# Tuning a nanobody against an acyl-CoA thioesterase

The target is an acyl-CoA thioesterase from a Gemmatimonadaceae bacterium.

Target sequence: MRYAETDQMGVVYHANYLVWCEIGRTDFIRELGTPYAELEKENIALAVVDAKLRFHGAARYDDLIRVTTSLKEVRSRMITFDYLIEHAETGSRFVSASTTLASINRDSKPVSLPADLRRKLENALT

Starting nanobody, numbered sequentially: QVQLVESGGGLAQAGGSLRLSCAASGRTFSDHIMAWFRQPPGKEREFVAAGSWSAIEPYYADSVKGRFTISRDNAKNTVYLQMNSLKPEDTAVYYCAALSVGRSVTIFRWAYWGQGTQVTVSS

The two are predicted to dock like this:
Amino acid sequence: MRYAETDQMGVVYHANYLVWCEIGRTDFIRELGTPYAELEKENIALAVVDAKLRFHGAARYDDLIRVTTSLKEVRSRMITFDYLIEHAETGSRFVSASTTLASINRDSKPVSLPADLRRKLENALT
Amino acid sequence: QVQLVESGGGLAQAGGSLRLSCAASGRTFSDHIMAWFRQPPGKEREFVAAGSWSAIEPYYADSVKGRFTISRDNAKNTVYLQMNSLKPEDTAVYYCAALSVGRSVTIFRWAYWGQGTQVTVSS
């Protein structure tokens, strides 16, 4: 499995790339006018149910990072984002990633995306 | 600007437990992703655990998953690392870190670091 192979060398461990993806998608959703606090008021969370990472080069923990987030797909209770993670100053490519998130309630049961958020996401496709 | 101070390090026996604390001060504690890193003797600093904004699941290095737990207390502006089932390989200086988000939220780095706290695990 690719995840275990990267944690021993002092380079960025694969879970850290997922932290950077989370920042990217959270900012994307906030810029649509739906901060995470509004989802919490409706007792809704977005949980990662699938993640794919393709490694192009190794980042180090003191690198300045740019993440570029793109919306790929929206369904009734799932959202898929794509990410490009690069060195912010040199443009060196580190990781291409994709995550699929499911809308869940406090009991971890799937629920539909809030209608307003889904509409904003659908309008942001392409 | 965030200032970070670690505490709770020390000597432990293999199989034992320690709880590290990281007191954070500055503008906005809740807006930062907080993490723990460690530097074993003679090795580069490595990732241990990070919190999550989603509140679903924190992130862990494979070597500590199931043994270490990151948590936070927003009332105290403190992040914790509960370390159970300690091994000699866990011996390191442990650092608390906070992610700095630049002018754009898509540009960032681990910019704020504490001084470190030594953890020594003997067999």

Nothing here has been tested at the bench: all structures and effects on binding are computed predictions.

## 1. Positions 52, 54 and 107

What happens if the nanobody takes Ser52 to Gly, Ser54 to Pro and Ile107 to Leu? Both CDR2 serines hydrogen-bond to the target's Glu22, Ser54 through its backbone. Ile107, in CDR3, rests against target Leu64 and Arg66.

Result: The candidate is strongly disfavored by the calculation relative to its parent, the best design so far. No reliable binding pose emerges. Lost bonds to Glu22 could be responsible, but the three mutations cannot be separated.

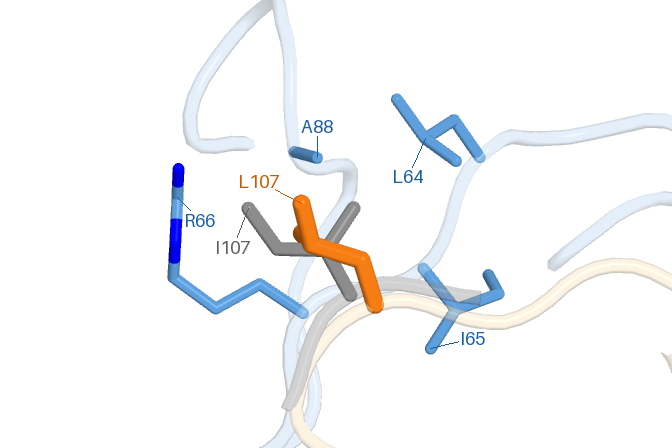
Ile107 to Leu near Leu64 and Arg66, with the old side chain gray, the new one orange and target residues blue. Each close-up shows one of several predicted models, with close polar atoms joined by dashes; a bond that most other predictions lack is treated as absent in the text.

## 2. Positions 106 and 109

How do Thr106 to Met and Arg109 to Lys fare in CDR3? Thr106 touches target Val67 and pairs with its backbone. Arg109 hydrogen-bonds to the backbone of target Asp62 and leans on Leu64.

Result: The pair is predicted to diminish binding, and its placement is uncertain. Lysine keeps the charge but may not reproduce arginine's hydrogen bond; either mutation could be at fault.

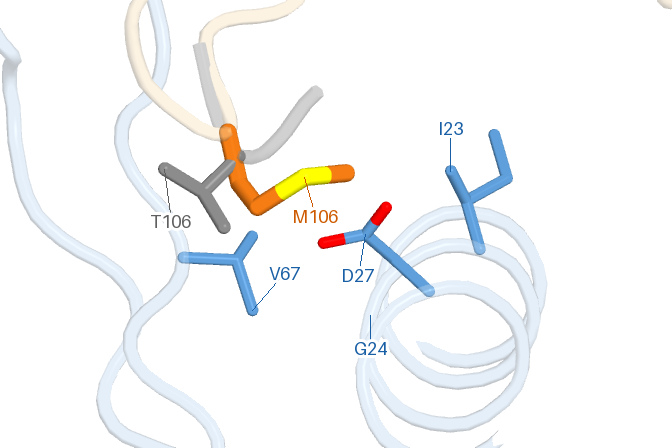
Thr106 to Met with target Ile23, Asp27 and Val67.

## 3. Positions 99, 107 and 110

What about Leu99 to Ile, Ile107 to Tyr and Trp110 to Val? These CDR3 residues respectively touch target Ile23, contact Leu64 and Arg66, and hydrogen-bond to Asn16.

Result: This candidate underperforms badly in silico, with no dependable pose. Valine's side chain cannot replace tryptophan's hydrogen bond, one possible cause among several.

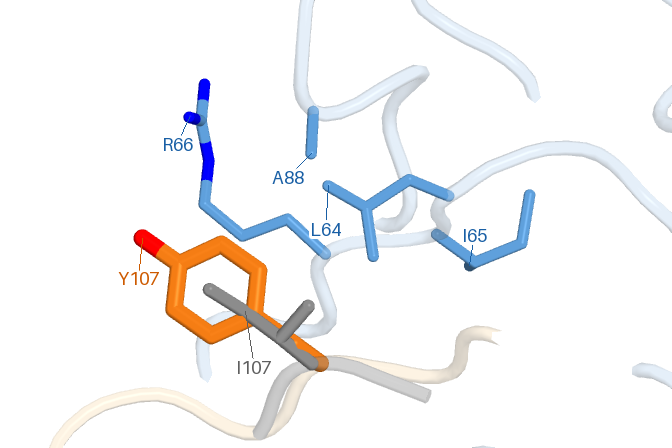
Ile107 to Tyr beside target Leu64 and Arg66.

## 4. Position 52

What does Ser52 to Ala do alone? It removes the hydroxyl that bonds to target Glu22.

Result: The mutation is predicted to be deleterious, and the pose becomes uncertain. The bond seems useful in this parent's particular arrangement.

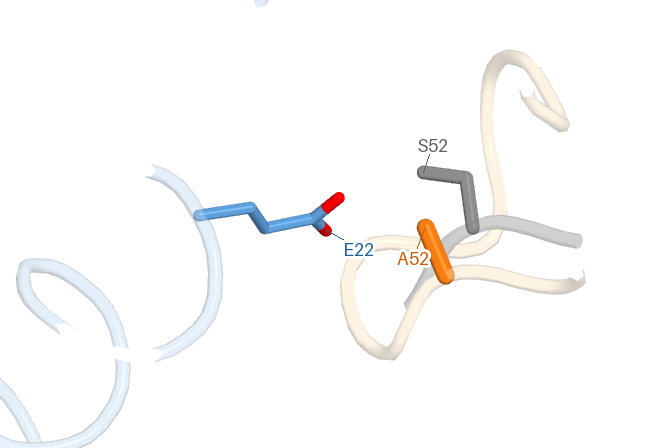
Ser52 to Ala next to target Glu22.

## 5. Positions 52, 59 and 108

What follows from Ser52 to Gly, Tyr59 to Phe and Phe108 to Gly? Ser52 and Tyr59 both hydrogen-bond to target Glu22, and Tyr59 also covers Leu18 and Val19. In CDR3, Phe108 sits against target Trp20, Ile23, Ile65 and Val67 and pairs with the Ile65 backbone.

Result: Predicted binding falls sharply, leaving no convincing pose. Removing two hydroxyls near Glu22 while making CDR3 more flexible may be too much at once.

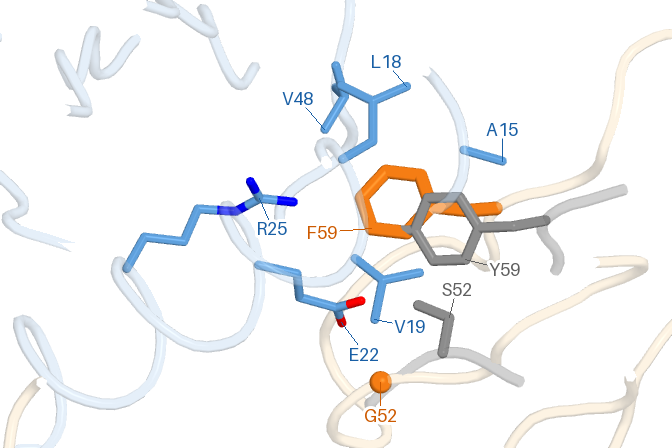
Tyr59 to Phe and Ser52 to Gly around target Leu18, Val19 and Glu22.

## 6. Positions 53, 56 and 108

How does the interface respond to Trp53 to Gly, Ile56 to Gly and Phe108 to Ile? In CDR2, Trp53 touches target Ile23 and Thr26 and bonds to Glu22 through its backbone, while Ile56 meets Ala45. Phe108 occupies the nonpolar patch around target Trp20.

Result: The calculation disfavors the trio and cannot place it reliably. Two glycines might loosen CDR2 as well as removing its packing; the share due to position 108 is unknown.

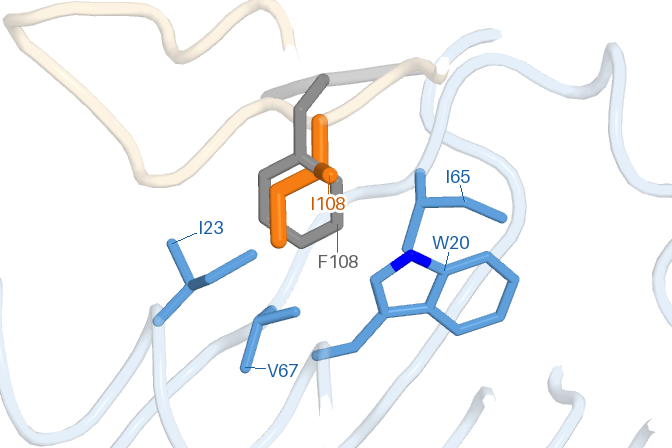
Phe108 to Ile among target Trp20, Ile23, Ile65 and Val67.

## 7. Positions 50 and 59

What comes of Ala50 to Arg with Tyr59 to Leu in CDR2? Ala50 only grazes target Val19, whereas Tyr59 lies on Leu18 and Val19 and bonds to Glu22.

Result: The combination is predicted to be highly deleterious. With no trustworthy pose, the reasons are conjecture: arginine may crowd a nonpolar spot, and leucine cannot make tyrosine's hydrogen bond.

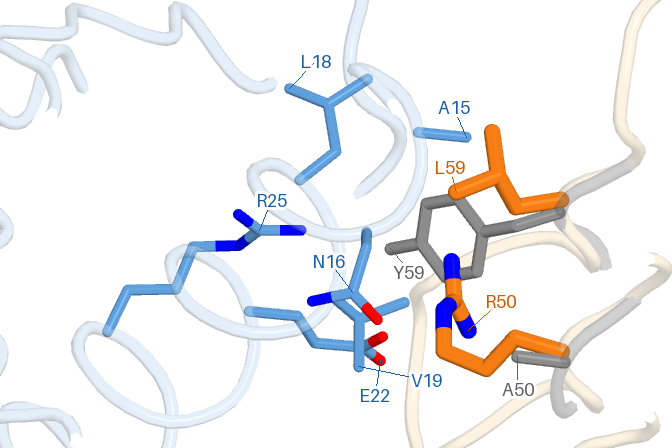
Tyr59 to Leu and Ala50 to Arg, overlaid on the parent's pose near target Leu18, Val19 and Glu22.

## 8. Position 52

Does Ser52 to Leu suit the site where serine bonds to target Glu22?

Result: Leucine underperforms serine in silico, and the complex is poorly defined. A bulky nonpolar group probably makes an awkward neighbor for the carboxylate.

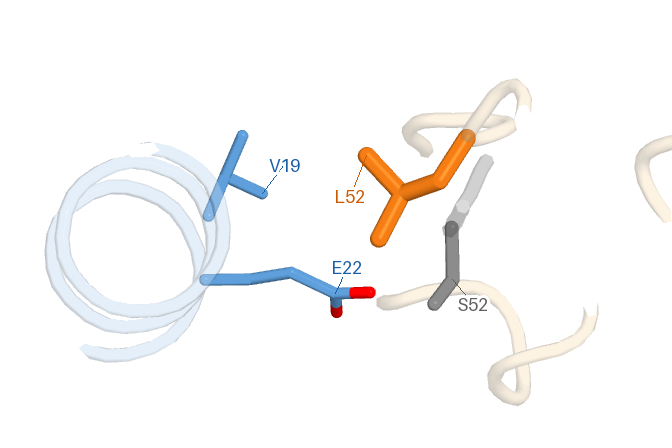
Ser52 to Leu near target Val19 and Glu22.

## 9. Positions 106 and 109

What is the effect of Thr106 to Trp with Arg109 to Gln? The original residues contact target Val67 and the Asp62 to Leu64 loop, respectively.

Result: This pair is heavily disfavored by the calculation and finds no clear pose. Tryptophan may be too bulky, or glutamine too short to reach the Asp62 backbone.

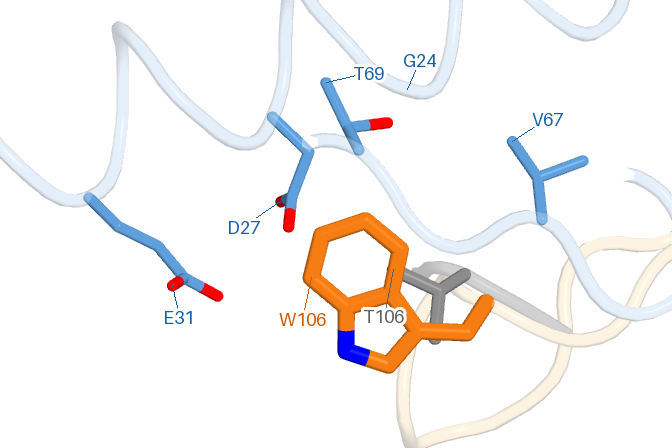
Thr106 to Trp near target Gly24, Asp27 and Val67.

## 10. Position 50

How does Ala50 to Ser fare, given that alanine just brushes target Val19?

Result: It is predicted to diminish binding, and the pose is unreliable. So faint a contact explains little, though a hydroxyl may be unwelcome beside valine.

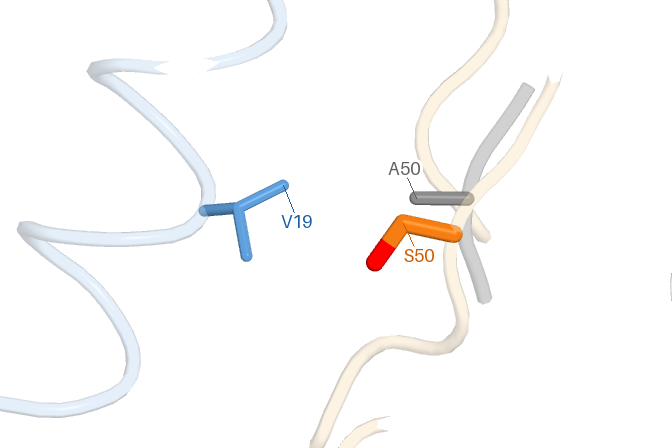
Ala50 to Ser beside target Val19.

## 11. Position 52

What if Ser52 to Lys swaps the hydrogen bond to target Glu22 for a positive charge?

Result: Lysine is predicted to be strongly deleterious, and no credible pose supports a salt bridge. Its long side chain probably lacks room.

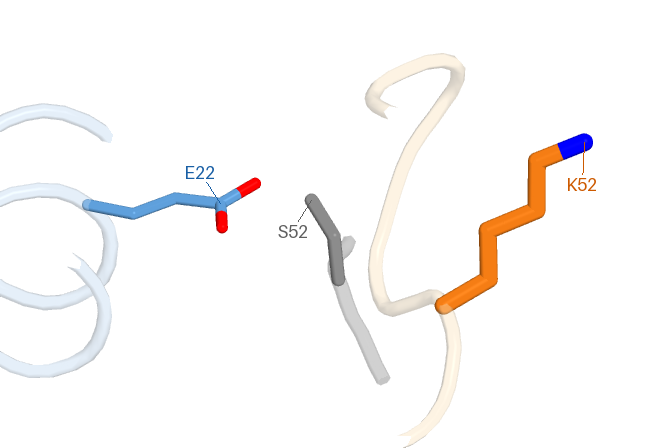
Ser52 to Lys with target Glu22.

## 12. Position 107

What does Ile107 to Arg do where isoleucine meets target Leu64 and Arg66?

Result: The candidate underperforms in silico, without settling into a pose. Repulsion from the target's Arg66 is a plausible cause.

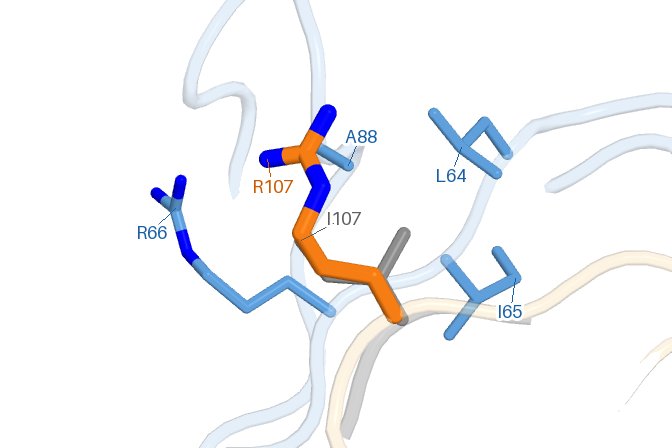
Ile107 to Arg near target Leu64 and Arg66.

## 13. Positions 52 and 108

How do Ser52 to Ala and Phe108 to Ala behave together? Ser52 bonds to target Glu22; Phe108 contacts Trp20, Ile23, Ile65 and Val67 and pairs with the Ile65 backbone.

Result: The pair is predicted to boost binding and becomes the parent. Ala52 hardly touches Glu22, and Ala108 keeps only the backbone bond. Elsewhere, nanobody Phe47 gains contacts with target Asn16 and Val19, and Val101 with Ile23.

Because Ser52 to Ala alone was disfavored, Phe108 to Ala makes the difference in this background. Removing the ring may let the nanobody settle more snugly. Glycine and isoleucine at 108 came with other mutations, so those candidates do not test this idea cleanly.

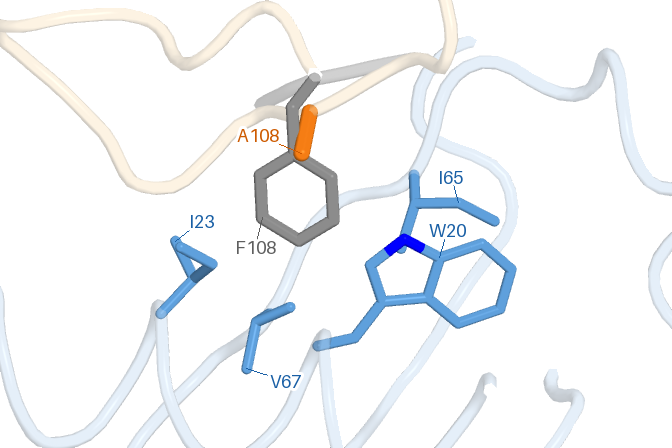
Phe108 to Ala among target Trp20, Ile23, Ile65 and Val67.

## 14. Position 54

What does Ser54 to Pro do to the new parent? Here Ser54 bonds to target Glu22 through both backbone and side chain, and touches Tyr36.

Result: Predicted binding drops steeply, and the pose is no longer reliable. Proline has neither a backbone NH nor a hydroxyl, so it likely forfeits both bonds.

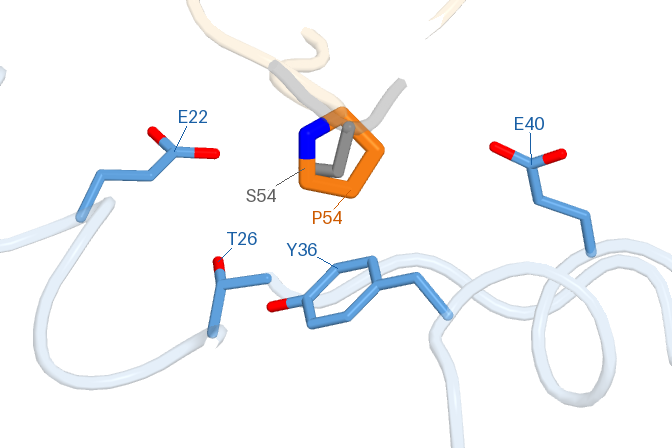
Ser54 to Pro near target Glu22 and Tyr36.

## 15. Position 52

How does Ala52 to Arg fare, with alanine making only glancing contact with target Glu22?

Result: Arginine is strongly disfavored by the calculation and yields no secure pose. As with lysine, size appears to outweigh charge complementarity.

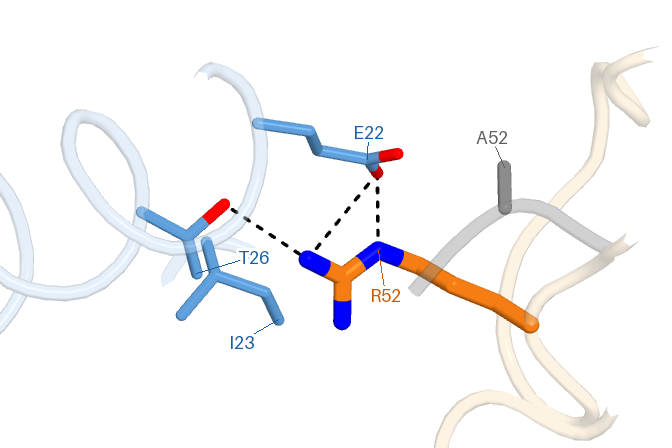
Ala52 to Arg near target Glu22, Ile23 and Thr26.

## 16. Position 106

What does Thr106 to Met do on its own? In this parent, Thr106 touches target Ile23 and Val67, hydrogen-bonds to Asp27 and pairs with the Val67 backbone.

Result: Predicted to be beneficial, the mutation is carried forward. Met106 keeps the backbone pairing and lies against Asp27 and Val67, giving up the Asp27 hydrogen bond and the Ile23 contact. Nanobody Ile107 also reaches target Ala88.

A longer, flexible side chain may fit this surface better. Candidate 2 included the same mutation, but its different parent or its Arg109 to Lys could explain the contrast.

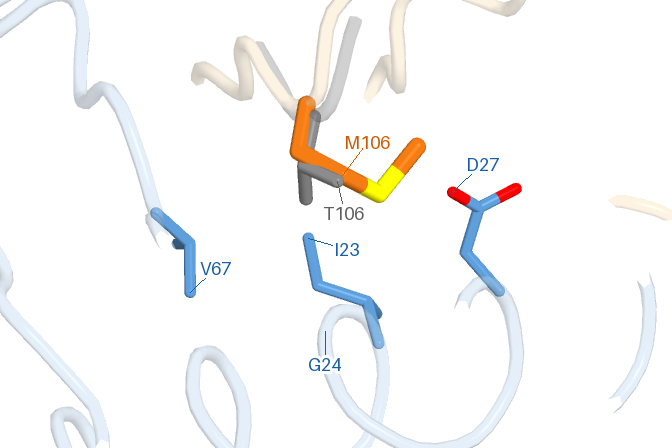
Thr106 to Met with target Ile23, Asp27 and Val67.

## 17. Positions 55, 102 and 107

What happens with Ala55 to Gly, Gly102 to Thr and Ile107 to Leu? Ala55, in CDR2, bonds to target Glu22 through its backbone. In CDR3, Gly102 has no consistent target contact, and Ile107 touches Leu64 and Ala88.

Result: The trio outperforms the parent in silico and is kept. Neither Gly55 nor Thr102 touches the target consistently, while Leu107 rests on Leu64 and Arg66. Nanobody Trp53 gains packing against target Glu22, and Arg103 against Arg30, despite their like charges. Met106 trades its Val67 packing for Ile23, and Ile56 loses target Ile104.

The loops may have shifted into a better fit, but no single mutation can be credited.

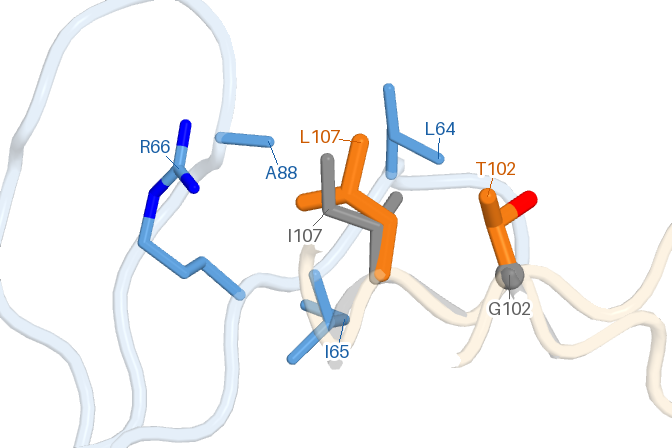
Ile107 to Leu and Gly102 to Thr, with target Leu64, Arg66 and Ala88.

## What the predictions favor

Candidate 17 is the best overall, predicted to bind far better than the start and with a confidently modelled interface. It carries Ser52 to Ala, Ala55 to Gly, Gly102 to Thr, Thr106 to Met, Ile107 to Leu and Phe108 to Ala.

Final nanobody: QVQLVESGGGLAQAGGSLRLSCAASGRTFSDHIMAWFRQPPGKEREFVAAGAWSGIEPYYADSVKGRFTISRDNAKNTVYLQMNSLKPEDTAVYYCAALSVTRSVMLARWAYWGQGTQVTVSS

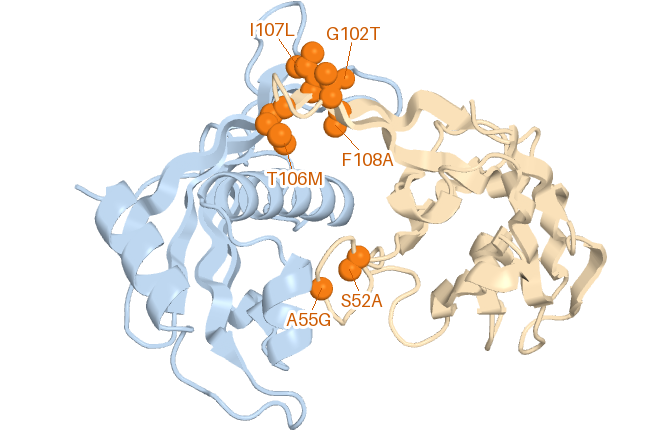
The final complex, with the target pale blue, the nanobody pale orange and mutated side chains as orange spheres.

The predictions favor surrounding the target's helical Glu22 with hydrogen bonds from nanobody Ser54, Tyr59 and the Trp53 backbone. Nearby, target Val19 and Ile23 take nonpolar partners, including Phe47, Leu99 and Val101, while Trp110 bonds to target Asn16. Framework residues pack around target Tyr61, and Glu44 forms a salt bridge with target Arg60, though these framework contacts were never tested by mutation.

Along the target's strand, CDR3 positions 106 and 108 pair with the Val67 and Ile65 backbones. The favored combination is a flexible methionine at 106, an aliphatic residue at 107 and a small alanine at 108.

The calculations advise keeping position 52 small, with alanine favored only alongside Ala108. They argue against bulky residues there, even positively charged ones, and against proline at 54, serine at 50 and arginine at 107.